Client: The target is ACP-II from Arachnia propionica: MSISDLEATLIDVIAEILPDVDLASIHPESTLVELGANSVDRMEIISELLEVCGARVPMVEFVGASTVREIARRAGAKSPAMV

The starting nanobody, numbered sequentially, is: QVQLVESGGGSVQAGGSLRLSCAASGTISRIYIMGWFRQAPGKEREGVAALLTRSGSTYYADSVKGRFTVSLDNAKNTVYLQMNSLKPEDTALYYCAAARRLTDEYFSPEAYDYWGQGTQVTVSA

A model of the two together, with the target as the first chain:
């Protein structure tokens, strides 16, 4: 699984949680703020991404991550638990 | 919540081709991996191919690389397995599977939440 796989997944999650955002307008360099996400939306988006990929990354690791690319990178920084 | 129905199995001579289909229905918006597995009599179920539904990335077992191609038709919610240059050792019951989590365990049956009934592929010498 590559970072681009996580980016594609994150873009899908963003479009699901922010239904007014056009999926085609979301890019790796997009920020959650510019897409209209408030702090609750941000938490939901990151939590859903972590749930989807089975990642056990603490939320504190996402402090300062503003773009789709950076959020995806931090979600992938630790492998999901082996099963 | 998710139903998978395979079709396209049958008998062919070695060197032939078959295309398997897996029609998905139900709550498919939460499916992140579609996989193909196979099981020959007396053997363990083994992973054959996987497709990540969001990125389109594909993965293959070494034994089928270059001969099999997995693809997705989003409009029909159908995953295909194109099997070319078939060999007698490809004879097996082929299963479609779907996973709700995006993991690196593409060929672990334990990673998959939903399974089809299987379709038989028989390759004669």
């Amino acid at each position: 699984m590559s970072i681009s796989d996580l980016e594609a997944t994150l873009i899908d999650v963003i479009a699901e949680i922010l239904p007014d955002v056009d999926l085609a307008s979301i890019h790796p360099e997009s920020t959650l703020v510019e897409l209209g996400a408030n702090s609750v939306d941000r938490m939901e988006i990151i939590s859903e991404l972590l749930e989807v990929c089975g990642a056990r990354v603490p939320m504190v690791e996402f402090v300062g991550a503003s773009t789709v690319r950076e959020i995806a990178r931090r979600a992938g920084a630790k492998s999901p638990a082996m099963v | 919540q998710v139903q998978l129905v395979e079709s396209g199995g049958g008998s062919v001579q070695a060197g032939g081709s078959l295309r398997l289909s897996c029609a998905a229905s139900g709550t498919i918006s939460r499916i992140y991996i579609m996989g193909w597995f196979r099981q020959a009599p007396g053997k363990e179920r083994e992973g054959v191919a996987a497709l990540l539904t969001r990125s389109g990335s594909t993965y293959y077992a070494d034994s089928v690389k270059g001969r099999f191609t997995v693809s997705l038709d989003n409009a029909k919610n159908t995953v295909y397995l194109q099997m070319n240059s078939l060999k007698p050792e490809d004879t097996a019951l082929y299963y479609c599977a779907a996973a709700r989590r995006l993991t690196d365990e593409y060929f672990s049956p334990e990673a998959y939440d939903y399974w089809g009934q299987g379709t038989q592929v028989t390759v004669s010498a």

Consultant: All structures and outcomes here are predicted rather than measured, and real binding may differ.

Client: Does Y32I raise, lower or preserve binding?

Consultant: It lowers predicted binding sharply. The binder's Y32, in CDR1, rests against target T9 and V52, whereas the mutant has no reliable placement. Isoleucine is hydrophobic but probably too short to replace the ring.

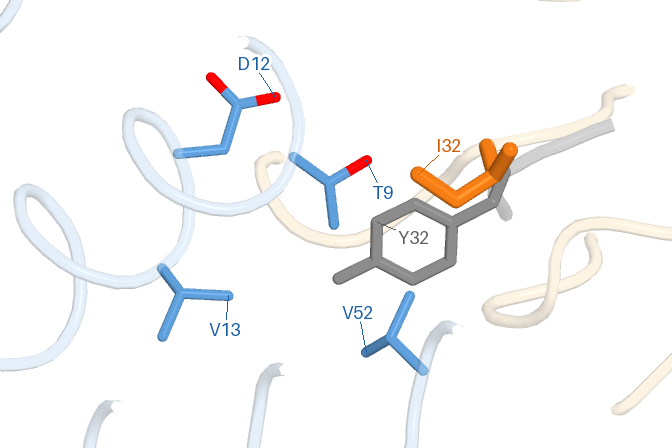
Y32I near target T9 and V52, with the old side chain gray, the new one orange and target residues blue. In every panel, a dashed line is a polar contact in that particular model; the text goes by what most predictions agree on, which may be fewer bonds.

Client: How does S55K+Y59V+Y106F alter the interaction?

Consultant: The modelled interaction is greatly diminished. In the parent, the best design so far, S55 and Y59 of CDR2 hydrogen-bond to target D5, and Y106 of CDR3 to the target's M1 backbone. Three hydroxyls go at once and no convincing complex emerges, so blame can't be assigned.

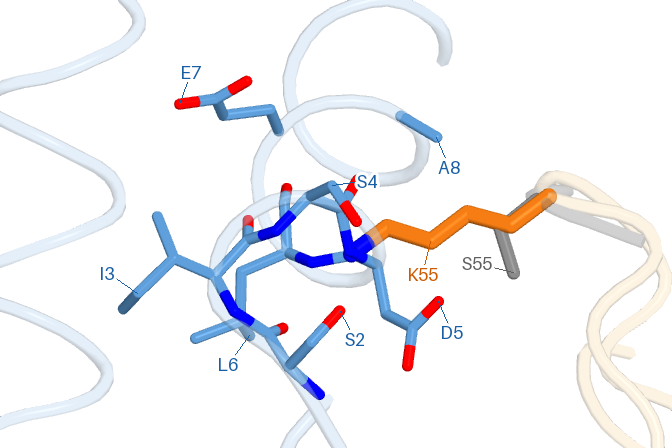
S55K laid onto the parent's pose, near target S4, D5 and L6.

Client: Does Y32H compromise recognition?

Consultant: Yes, predicted recognition is severely compromised, and the binder's position becomes uncertain. Histidine keeps a ring, but a smaller, more polar one, which may cover target T9 and V52 poorly.

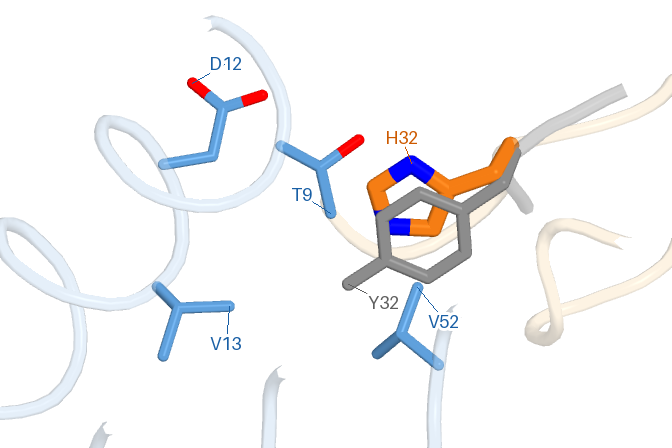
Y32H near target T9, D12, V13 and V52.

Client: Does L52N+S55R+E105S bind more tightly than the parent?

Consultant: No, far less tightly in the prediction, with no dependable pose. The binder's L52 and S55 both touch target D5, while its E105 has no lasting contact. Arginine could complement D5's charge yet may be too bulky, though these mutations can't be separated here.

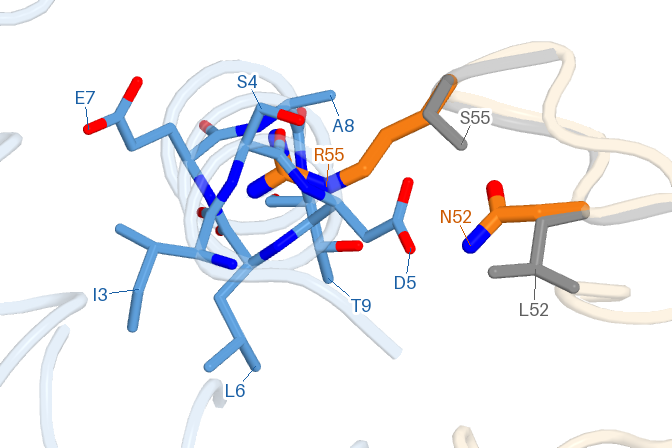
S55R and L52N laid onto the parent's pose, near target D5.

Client: What does F107Y do to binding?

Consultant: It raises predicted binding, so this candidate becomes the parent. The mutation adds a hydroxyl in CDR3, but neither side chain touches the target consistently, so contacts don't explain the gain.

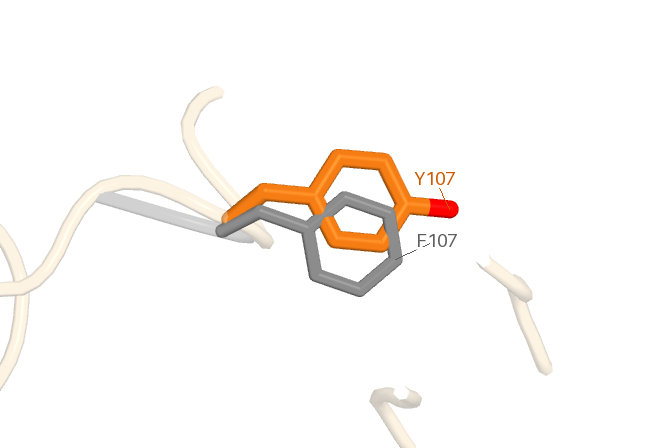
F107Y, with no target residue close enough to draw.

Client: How does D104W change the interaction?

Consultant: The expected interaction is much diminished. D104, in CDR3, lies against target M1 and hydrogen-bonds to its backbone. The mutant finds no trustworthy pose, perhaps because a large indole can't fill a small carboxylate's role.

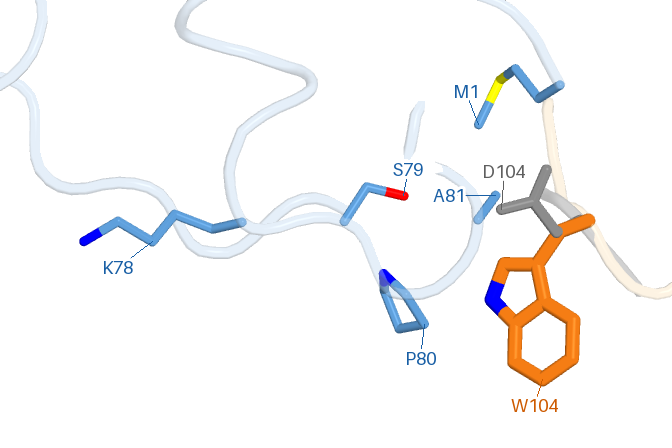
D104W near target M1, K78 and P80.

Client: Does Y106T impair recognition?

Consultant: Yes, badly, according to the prediction. The binder's Y106 reaches the target's M1 backbone with a hydrogen bond, while the mutant can't be placed with confidence. Threonine keeps a hydroxyl but probably lacks the ring's reach and surface.

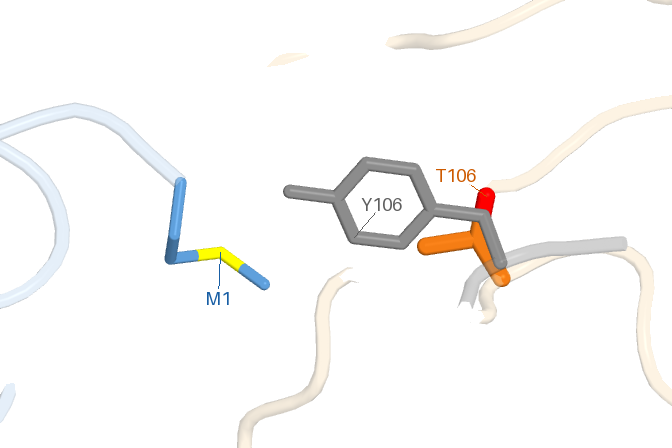
Y106T beside target M1.

Client: Is Y59E+L102F+T103F a tighter binder than the parent?

Consultant: No, it is predicted to be far weaker, without a credible pose. In the parent, Y59 hydrogen-bonds to target D5 and the M1 backbone. CDR3's L102 nestles against target M1 and T9, and its neighbour T103 grazes M1. Glutamate might repel D5 and the rings might crowd M1, but neither effect is isolated.

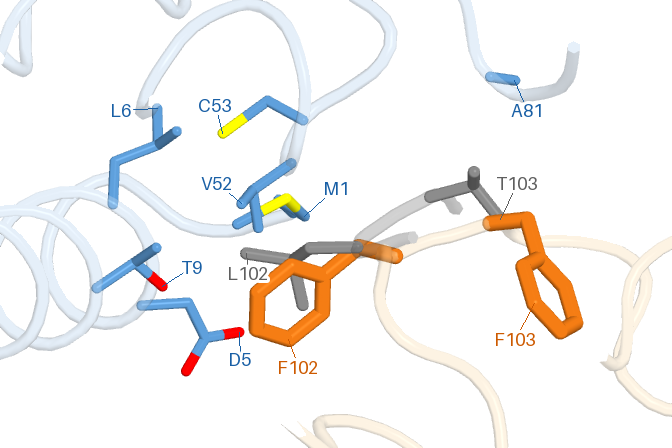
L102F and T103F near target M1, T9 and V52.

Client: Does L102V strengthen, weaken or preserve binding?

Consultant: It weakens computed binding greatly, leaving the pose unresolved. Besides touching target M1 and T9, the binder's L102 forms a backbone-to-backbone hydrogen bond with target V52. Valine is shorter and branches nearer the backbone, which could spoil that fit.

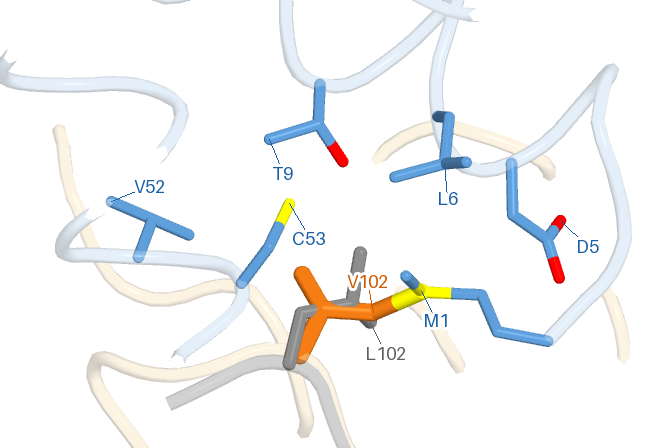
L102V near target M1, L6, T9 and V52.

Client: How does L102F alone affect the interaction?

Consultant: The predicted interaction falls steeply, and no clear binding mode remains. Since both smaller and larger hydrophobic residues fare poorly, the space beside target M1 and T9 seems to select for leucine's shape.

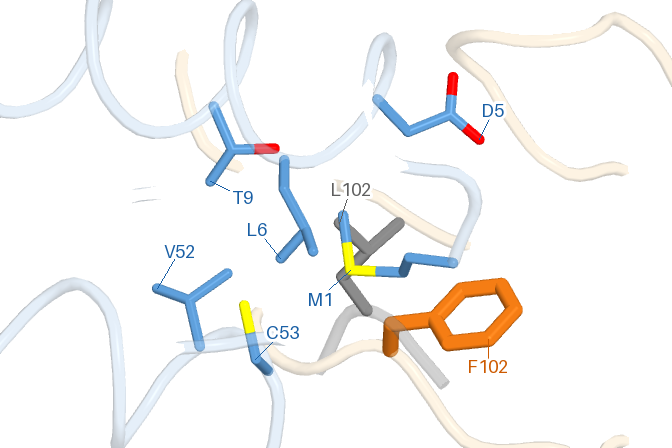
L102F near target M1, L6, T9 and V52.

Client: Does S57V compromise recognition?

Consultant: Yes, modelled recognition suffers heavily. S57, in CDR2, hydrogen-bonds to target D5, and the mutant has no assured placement. Valine offers that carboxylate no side-chain donor, a likely reason.

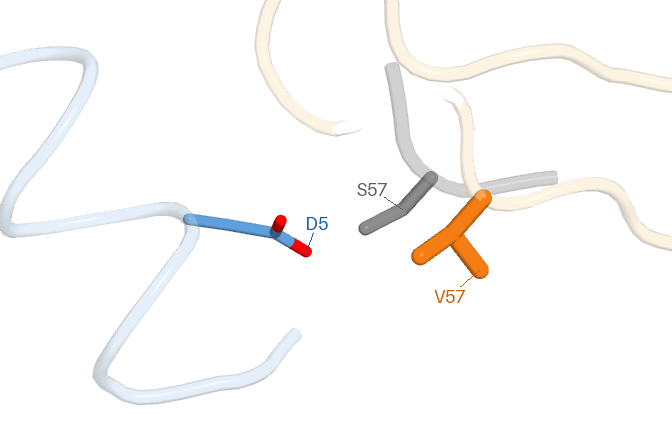
S57V beside target D5.

Client: Does R30K bind more tightly than the parent?

Consultant: Yes, more tightly in the prediction, and it is carried forward. In the parent, CDR1's R30 forms a salt bridge with target E48 alone, while K30 pairs with both E16 and E48. Lysine may sit better between these acids, although arginine reaches both in the starting design, so that explanation is tentative.

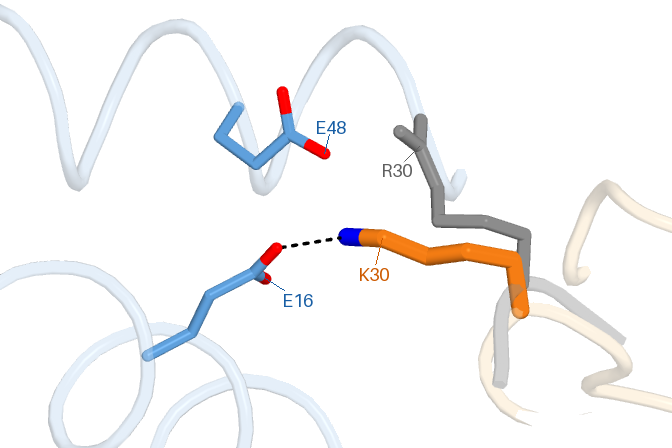
R30K with target E16 and E48.

Client: Does Y32M raise or lower binding, or preserve it?

Consultant: It lowers expected binding drastically, with no well-defined complex. Methionine is long and hydrophobic but flexible. Alongside isoleucine and histidine, it suggests that target T9 and V52 prefer tyrosine's broad ring, though the hydroxyl could matter too.

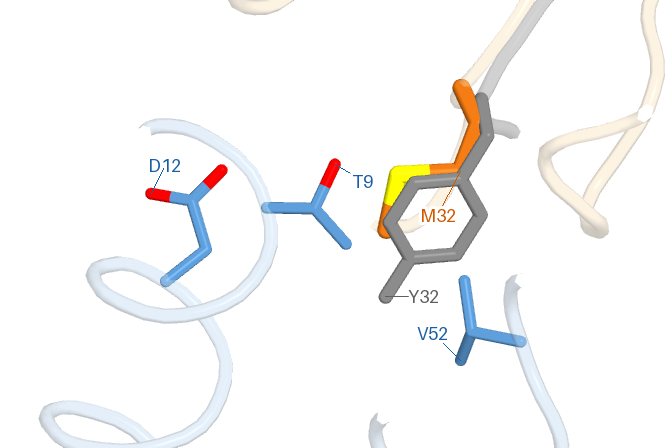
Y32M near target T9, D12 and V52.

Client: How does L52N by itself alter the interaction?

Consultant: The computed interaction is greatly diminished. The binder's L52 leans on target D5, whereas the mutant's orientation is unclear. Even beside a charged residue, this position apparently needs nonpolar packing more than an amide.

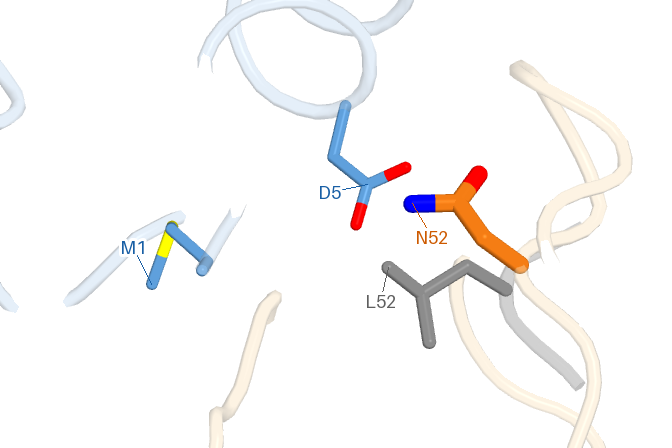
L52N near target M1 and D5.

Client: Does R54N+S57P+D104F harm recognition?

Consultant: Yes, predicted recognition is seriously harmed, with no persuasive pose. R54, in CDR2, stretches across target A8, T9 and D12, forming a salt bridge with D12. Asparagine removes that charge, while the other mutations remove the groups that hydrogen-bond to target D5 and M1. Any of these could contribute.

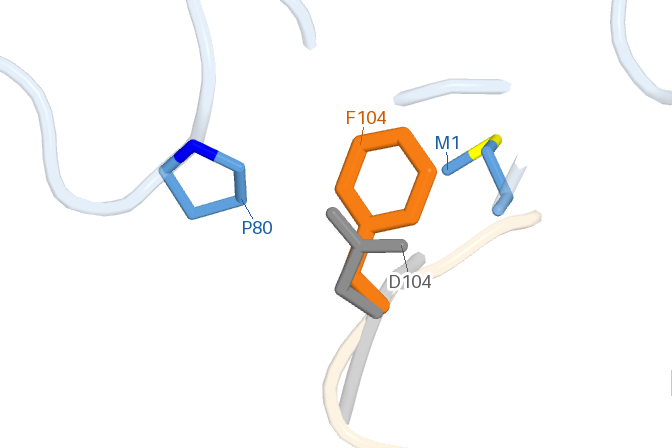
D104F laid onto the parent's pose, near target M1 and P80.

Client: Does L102P hold the target more tightly than the parent does?

Consultant: No, it is expected to hold far less tightly, and its placement is doubtful. Proline lacks a backbone NH and constrains the loop, which could disturb both the hydrogen bond to target V52 and the packing against M1 and T9.

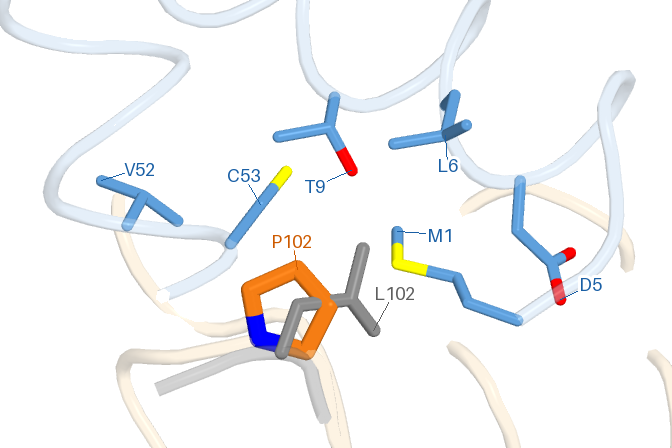
L102P near target M1, L6, T9 and V52.

Client: What does Y32P+R101K+T103S do to binding?

Consultant: It lowers predicted binding markedly, and no reliable complex appears. In the parent's CDR3, R101 only brushes target E51 and V52, and T103 skims target M1 and C53. Losing the binder's Y32 is the likeliest cause, given the earlier substitutions there, but the mutations aren't separated.

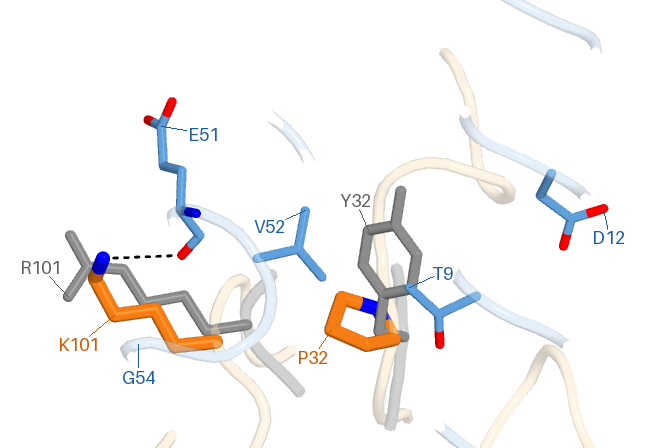
Y32P and R101K near target T9, E51 and V52.

Client: How does L52I+R101K+Y106F alter the interaction?

Consultant: The modelled interaction is enhanced, and this candidate becomes the parent. Where R101 makes only glancing contact, K101 forms a salt bridge with target E51 and a hydrogen bond to its backbone. The binder's I52 keeps the packing against target D5. Its F106 gives up the hydrogen bond to target M1 but still rests against that residue, and its Y59 gains a hydrogen bond to the target's S2 backbone. The lysine's contacts plausibly help, but the credit belongs to the combination.

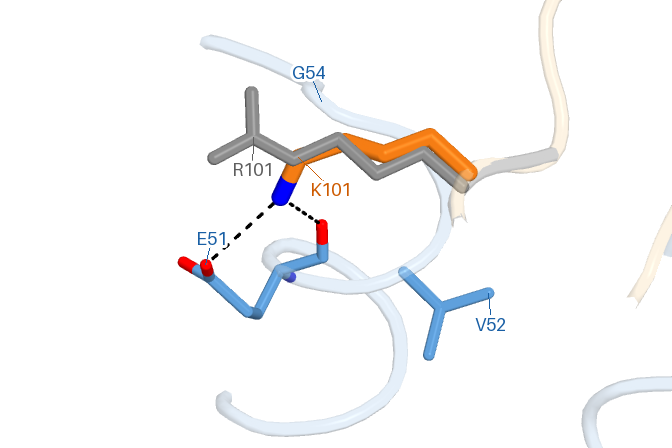
R101K near target E51, V52 and G54.

Client: Which design is best overall?

Consultant: The one carrying R30K+L52I+R101K+Y106F+F107Y. It is predicted to bind far better than the start, with moderate confidence in the interface: QVQLVESGGGSVQAGGSLRLSCAASGTISKIYIMGWFRQAPGKEREGVAALITRSGSTYYADSVKGRFTVSLDNAKNTVYLQMNSLKPEDTALYYCAAARKLTDEFYSPEAYDYWGQGTQVTVSA

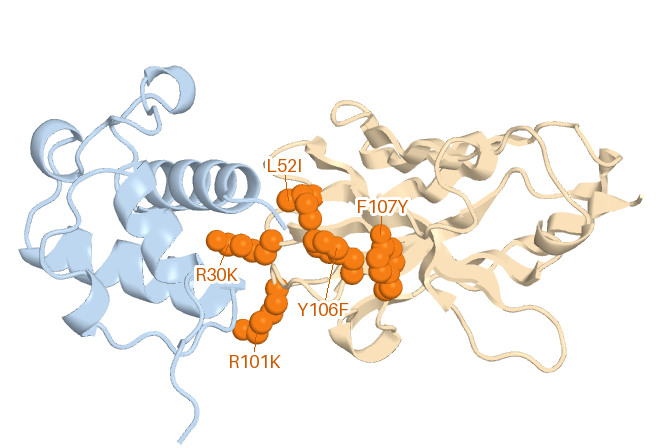
The final complex, with the target pale blue, the binder pale orange and side chains differing from the start as orange spheres.

Client: What does this target want from a binder?

Consultant: The predictions favor positive charges facing the target's acidic helical residues: binder K30 at E16 and E48, R54 at D12, and K101 at E51. For target D5, they favor hydroxyl donors at binder positions 55, 57 and 59, with leucine or isoleucine at 52. The evidence for binder positions 54, 55, 59 and 101 comes only from contacts and combined mutations.

Around target M1, T9 and V52, shape appears decisive. The predictions favor binder Y32 and L102, including the latter's backbone hydrogen bond, along with D104 and an aromatic ring at 106, whose hydroxyl seems dispensable. They also prefer tyrosine at binder position 107, for reasons the contacts don't reveal.

On the binder, they argue against replacing Y32 or L102, making 52 polar, putting valine at 57, enlarging 104 or shrinking 106. Every predicted gain comes from conservative substitutions that keep the side chain's charge and approximate size.